The target is 14-3-3-like protein 16r, a member of a eukaryotic family known for recognizing phosphorylated partners. Its site is a largely helical surface where nonpolar patches lie among polar and acidic side chains.

Target sequence: MRICKDIANTELAPTHPIRLGLALNFSVFHYEILNSPDRACNLAKQAFDEAIAELDTLGEESYKDSTLIMQLLRDNLTLWTSDMQDDNSEEIKEAAPKPDNE

The starting design is a 77-residue minibinder that meets this site with its first and third helices: PKEDEKELKKIYKEILSFYISILETLKEKVKDDPDFVEEVEELIYEIKNPKADNEREFIKIQIKFTKLLAKFGKRKR

In silico complex, binder last:
Amino acid sequence: MRICKDIANTELAPTHPIRLGLALNFSVFHYEILNSPDRACNLAKQAFDEAIAELDTLGEESYKDSTLIMQLLRDNLTLWTSDMQDDNSEEIKEAAPKPDNE
Amino acid sequence: PKEDEKELKKIYKEILSFYISILETLKEKVKDDPDFVEEVEELIYEIKNPKADNEREFIKIQIKFTKLLAKFGKRKR
Repeated sequence: MRICKDIANTELAPTHPIRLGLALNFSVFHYEILNSPDRACNLAKQAFDEAIAELDTLGEESYKDSTLIMQLLRDNLTLWTSDMQDDNSEEIKEAAPKPDNE
Repeated sequence: PKEDEKELKKIYKEILSFYISILETLKEKVKDDPDFVEEVEELIYEIKNPKADNEREFIKIQIKFTKLLAKFGKRKR
């Protein structure tokens, strides 16, 4: 069964403010309600990176809304990553880059 | 385009339903704070009774949702 996030990702561009807003709210839900900071960061980072990769899909009329939500995603990542880095600085590795498959 | 519009409205309704379910959970978590409960209930009402059926109103609701969750997190500091 599809979850709400998967449906929005199928039908909306990564820069669409509704998709970004859902990703933002889902990440905040994980952080503040589910006490799952790792997953919250992953969700926010994924949404932000996907939007950055496709900035050419920004709609002229939704540009302000999309960039606002992207800024909120980045702000949360910065805040949440700083908290995690302070707690686990010696264990925090850059996400191990996957080597290219092939 | 008409089929895309119908599918988008379905997606929007599913997202709003998801938000309502989270807000009901939040309301239970803050039930000892009547002012906060009122803030949560006002947003649930806004989702169920939108002032306009457009994307801008949807985005405003999303931002209000974000702020309400962040407010909850700050209370637990």

Structures and outcomes here are all computed, with effects on binding judged from predicted interfaces and never measured. Each mutant is compared with its parent, the best design so far. Replaced residues are always the binder's, and the partners they touch are the target's.

## Mutant 1

Problem: Ile11 touches Ile7, Ala8 and Glu11, Ile22 meets Phe29, and Gln62 hydrogen-bonds to the target's backbone at Pro17 and Leu22. What follows from Ile11 to Trp, Ile22 to Phe and Gln62 to Phe?

Solution: The mutant ranks far lower. The rings find nonpolar partners, but the binder shifts and position 62 loses its hydrogen bonds. The added bulk probably disturbs the fit.

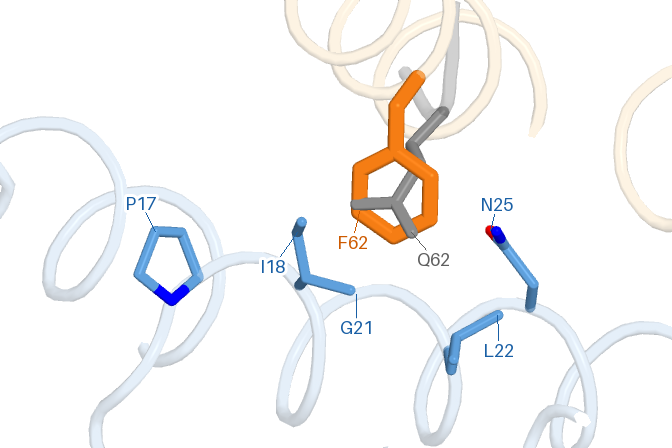
Gln62 to Phe near target Pro17, Gly21 and Leu22, with the old side chain gray, the new one orange and target residues blue. Throughout, dashed lines are the polar contacts of just the one model drawn; the text goes by what most predictions agree on, which may be fewer bonds.

## Mutant 2

Problem: Glu7 sits near the like-charged Glu11, Tyr12 rests on Ile18, and Glu55 hydrogen-bonds to His16. How do Glu7 to Arg, Tyr12 to Phe and Glu55 to Ser fare?

Solution: They rank lower. Arg7 forms a salt bridge with Glu11 and Phe12 keeps Ile18, but Ser55 loses the His16 bond, which may matter more.

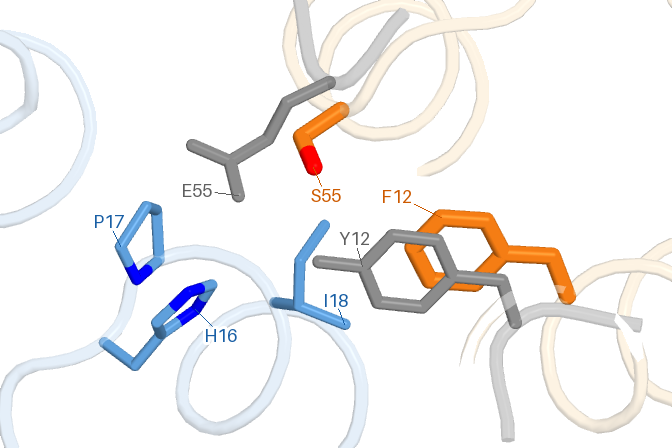
Glu55 to Ser and Tyr12 to Phe beside target His16, Pro17 and Ile18.

## Mutant 3

Problem: Leu8 touches Leu12, Glu14 grazes Cys4 and Ile7, and Leu69 covers Val28, Phe29 and Ile33. What about Leu8 to Val, Glu14 to Gln and Leu69 to Arg?

Solution: This combination ranks far lower. Val8 loses Leu12, Gln14 stays marginal, and Arg69 lets go of Ile33. A charge probably suits that nonpolar patch poorly.

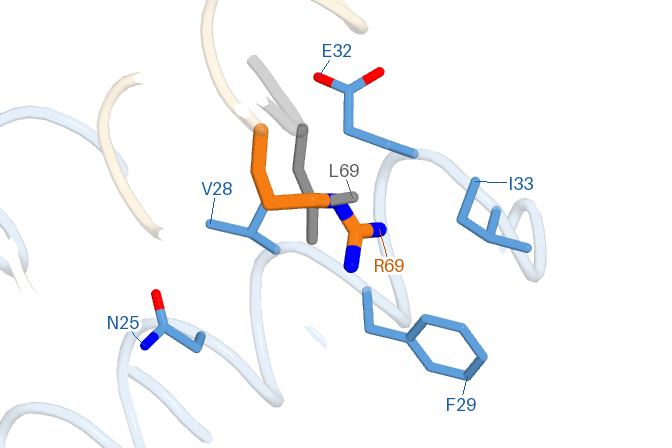
Leu69 to Arg near target Val28, Phe29 and Ile33.

## Mutant 4

Problem: Glu7 lies near Glu11, Tyr12 on Ile18, and Leu69 on the patch around Phe29. What happens with Glu7 to Gly, Tyr12 to Arg and Leu69 to Lys?

Solution: The design ranks far lower, and the prediction cannot place it reliably. Charges at two nonpolar contacts could be responsible, as could a helix-weakening glycine.

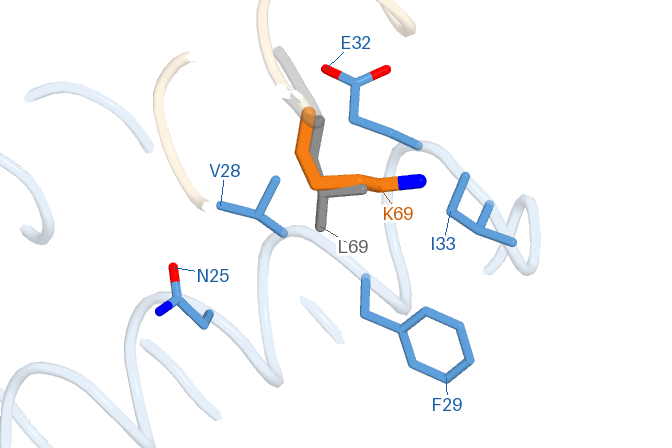
Leu69 to Lys, laid onto the parent's pose, near target Val28, Phe29 and Ile33.

## Mutant 5

Problem: Glu7 neighbors Glu11, Tyr19 touches Leu22 and bonds to Asn25, and Gln62 bonds to the target's backbone. Where do Glu7 to Asp, Tyr19 to Phe and Gln62 to Lys lead?

Solution: They lead to a far lower rank and an uncertain placement. Phenylalanine lacks tyrosine's hydroxyl and lysine cannot copy glutamine's amide, so lost hydrogen bonds are a plausible cause.

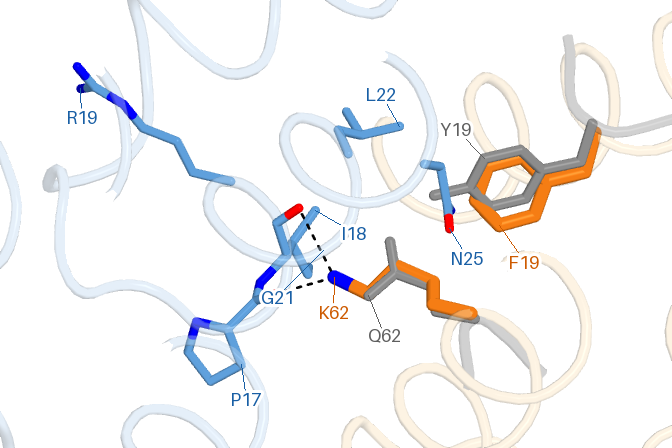
Gln62 to Lys and Tyr19 to Phe near target Pro17, Leu22 and Asn25.

## Mutant 6

Problem: Ile11 rests against Ile7, Ala8 and Glu11, Glu55 bonds to His16, and Ile59 touches Pro17 and Asp65. How do Ile11 to Arg, Glu55 to Met and Ile59 to His compare?

Solution: The mutant ranks far lower, with no dependable arrangement on the target. Both isoleucines turn polar while a hydrogen-bonding residue turns nonpolar, probably mismatching their surroundings.

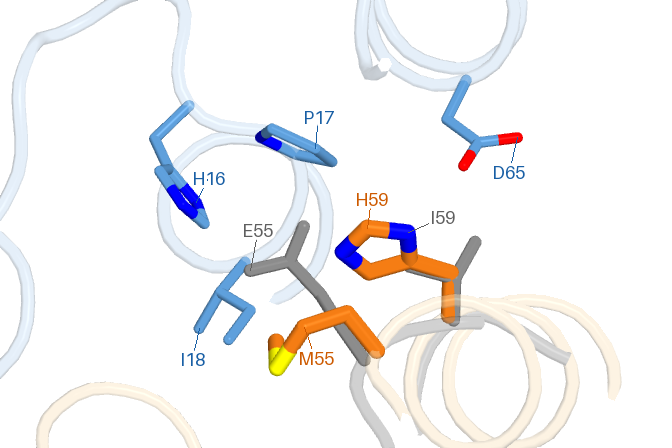
Ile59 to His and Glu55 to Met near target His16, Pro17 and Asp65.

## Mutant 7

Problem: Glu14 only brushes Cys4 and Ile7, Phe58 meets Ile18, and Phe65 meets Asn25. What comes of Glu14 to Met, Phe58 to Val and Phe65 to Leu?

Solution: The mutant ranks higher and becomes the parent. Met14 settles against Cys4 and Ile7, while the smaller Val58 and Leu65 keep their partners. Methionine plausibly suits that nonpolar spot, though the three replacements share the credit.

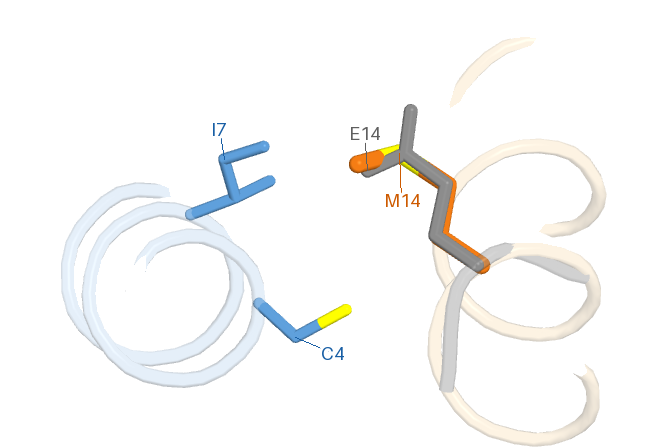
Glu14 to Met beside target Cys4 and Ile7.

## Mutant 8

Problem: Ile11 touches Ile7 and Glu11, Tyr19 contacts Leu22 and Asn25, and Gly73 skims Glu32. What do Ile11 to Tyr, Tyr19 to Gln and Gly73 to Asp do?

Solution: Together they rank far lower. Tyr11 reaches further across the target, but Gln19 leaves Leu22 and Asp73 sets a negative charge beside Glu32. Repulsion and crowding may both contribute.

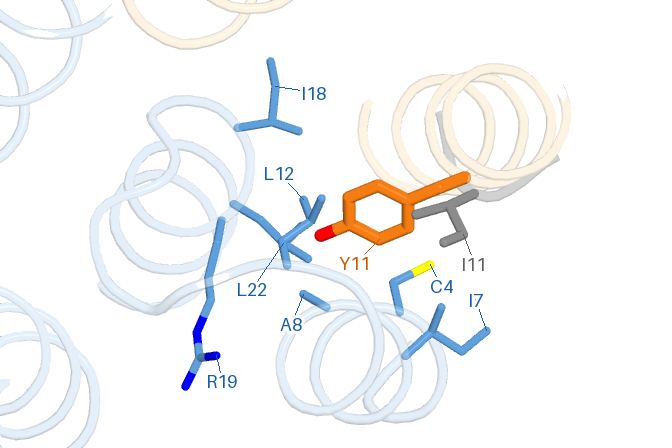
Ile11 to Tyr among target Ile7, Ala8, Leu12, Ile18 and Leu22.

## Mutant 9

Problem: Glu55 bonds to His16, Gln62 bonds to the backbone of Pro17 and Leu22, and Phe72 touches Glu32 and Ile33. How do Glu55 to Lys, Gln62 to Leu and Phe72 to Tyr rank?

Solution: They rank lower. Tyr72 keeps its partners, and Lys55 trades the His16 bond for one to Ser62. Leucine's side chain cannot hydrogen-bond, a likely cost at position 62.

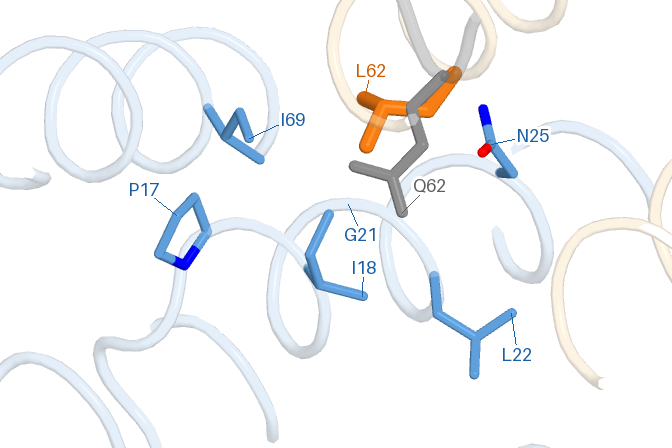
Gln62 to Leu near target Pro17, Gly21 and Leu22.

## Mutant 10

Problem: Leu69 touches Val28 and Ile33, Ala70 has no lasting partner, and Phe72 meets Glu32 and Ile33. What results from Leu69 to Met, Ala70 to Thr and Phe72 to Tyr?

Solution: This design ranks higher, and all three replacements carry forward. Met69 spans Asn25, Val28, Phe29 and Ile33, Thr70 grazes the target, and Tyr72 holds the old contacts. Flexible methionine may fill the patch more completely.

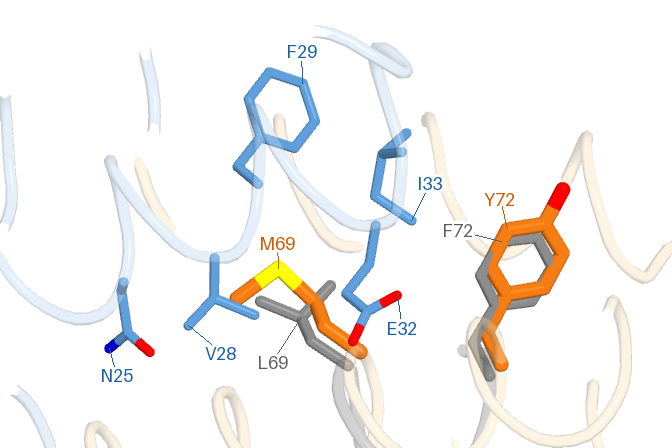
Leu69 to Met and Phe72 to Tyr near target Val28, Phe29, Glu32 and Ile33.

## Mutant 11

Problem: Thr25 brushes Phe29 and Ile33, Thr66 touches Leu24 and bonds to Asn25, and Tyr72 meets Glu32 and Ile33. What about Thr25 to Ala, Thr66 to Glu and Tyr72 to Val?

Solution: The rank is lower. Ala25 stays peripheral, Glu66 loses the side-chain bond to Asn25, and Val72 falls out of contact. The binder's Lys76 also loses its hydrogen bonds, suggesting that this end loosens.

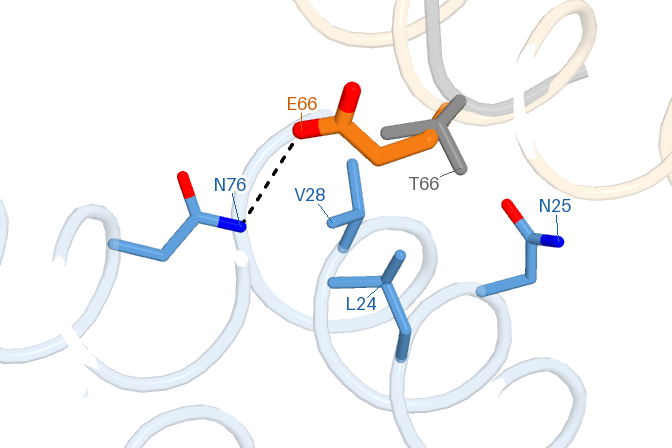
Thr66 to Glu near target Leu24, Asn25 and Val28.

## Mutant 12

Problem: Pro1 and Glu39 have no regular partners, while Thr66 touches Leu24 and bonds to Asn25. How do Pro1 to Ser, Glu39 to Met and Thr66 to Ala fare?

Solution: The mutant ranks higher and takes over as parent. Ser1 and Met39 stay off the interface, and Ala66 keeps Leu24 and the backbone bond to Asn25. Threonine's hydroxyl appears dispensable, but the contacts do not explain the gain.

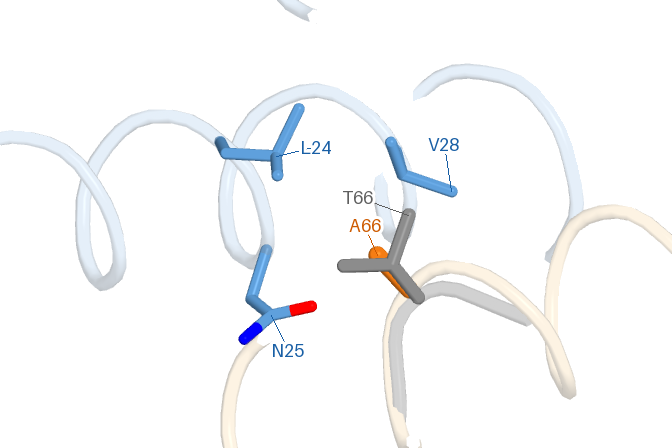
Thr66 to Ala near target Leu24, Asn25 and Val28.

## Mutant 13

Problem: Met14 rests on Cys4 and Ile7, Glu55 bonds to His16, and Met69 covers the Phe29 patch. What follows from Met14 to Glu, Glu55 to Gln and Met69 to Phe?

Solution: A far lower rank follows. Glu14 makes only glancing contact, and Gln55 leaves His16 for Ser62. Phe69 keeps its partners, but its rigid ring may fit less well, and the binder's Gln62 loses backbone partners.

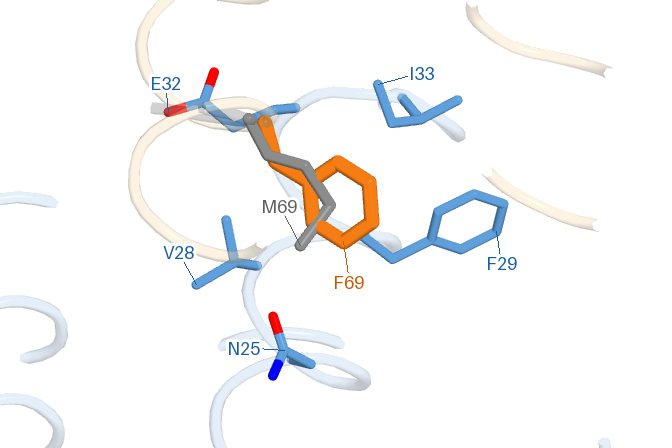
Met69 to Phe near target Asn25, Val28, Phe29 and Ile33.

## Mutant 14

Problem: Phe18 touches Met1, Leu22 and Phe26, Ile22 meets Phe29, and Gln62 bonds to the backbone of Pro17 and Leu22. What happens with Phe18 to Thr, Ile22 to Met and Gln62 to Glu?

Solution: The mutant ranks about level, so the parent stays. Thr18 keeps only Phe26, Met22 adds Asn25 and Phe26, and Glu62 retains the Leu22 bond but loses Pro17. Gains and losses may cancel.

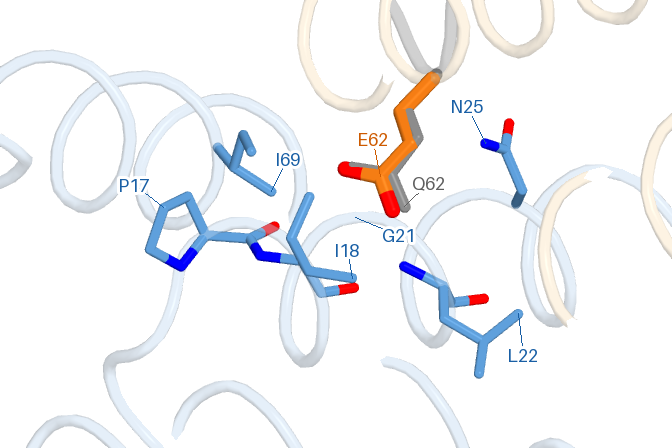
Gln62 to Glu near target Pro17, Ile18, Gly21 and Leu22.

## Mutant 15

Problem: Arg56 forms a salt bridge with Asp65, Gln62 bonds to the target's backbone, and Met69 covers the Phe29 patch. How do Arg56 to Ile, Gln62 to Glu and Met69 to Glu compare?

Solution: They rank far lower. Ile56 loses the bridge, and Glu69 gives up Asn25 and Ile33 despite bonding to Phe29's backbone. Glu62 behaves as in mutant 14, so the other two replacements are likelier causes.

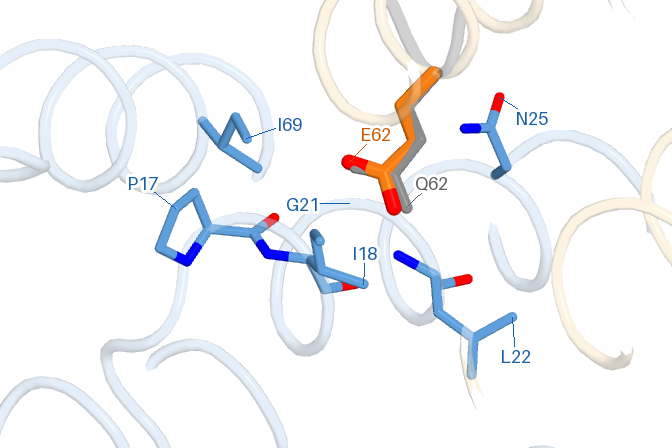
Gln62 to Glu beside target Gly21, Leu22 and Asn25.

## Mutant 16

Problem: Asp4 has no consistent partner, Ile22 meets Phe29, and Ile59 touches Pro17, Ile18 and Asp65. What comes of Asp4 to Ser, Ile22 to Met and Ile59 to Leu?

Solution: The rank is essentially unchanged, and the parent remains. Ser4 stays clear of the target, Leu59 keeps the same partners, and Met22 again reaches further. The binder's Gln62 loses backbone partners, perhaps offsetting that gain.

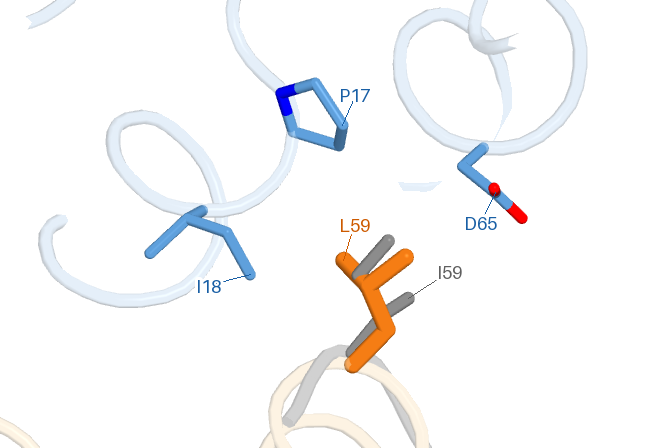
Ile59 to Leu near target Pro17, Ile18 and Asp65.

## What the predictions favor

The best design is mutant 12, which also carries the replacements of mutants 7 and 10. It ranks far higher than the start, and its interface is predicted with confidence.

Final sequence: SKEDEKELKKIYKMILSFYISILETLKEKVKDDPDFVEMVEELIYEIKNPKADNEREVIKIQIKLAKLMTKYGKRKR

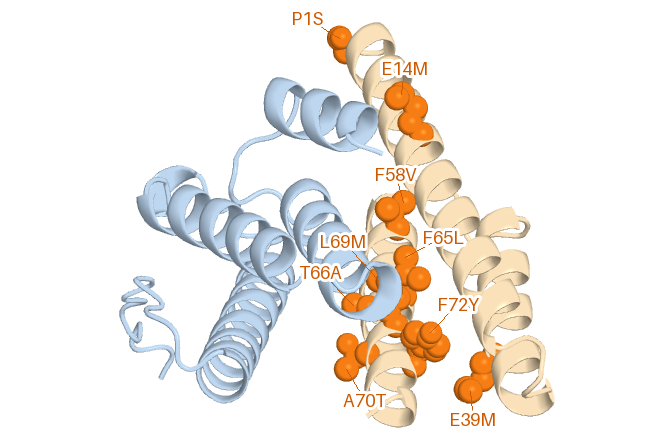
The final complex, with the target pale blue, the binder pale orange and side chains that differ from the start as orange spheres.

Because replacements come in groups, preferences at single positions are inferences. On the binder's first helix, the predictions favor a nonpolar face: Ile11 and Met14 against the target's Ile7, Tyr12 against its Ile18, Ile15, Phe18 and Tyr19 around its Leu22, and isoleucine or methionine at position 22 against its Phe29.

On the third helix, they favor Glu55 for the target's His16, Arg56 for its Asp65, and a side chain at position 62 that can hydrogen-bond to its backbone, such as glutamine. Aliphatic residues suit binder positions 58, 59 and 65, and a small one suits 66. Flexible Met69 and aromatic Tyr72 cover the target's patch from Val28 to Ile33.

The predictions argue against a charge at binder position 69, large rings or arginine at 11, nonpolar side chains or lysine at 62, and an added acid beside the target's Glu32.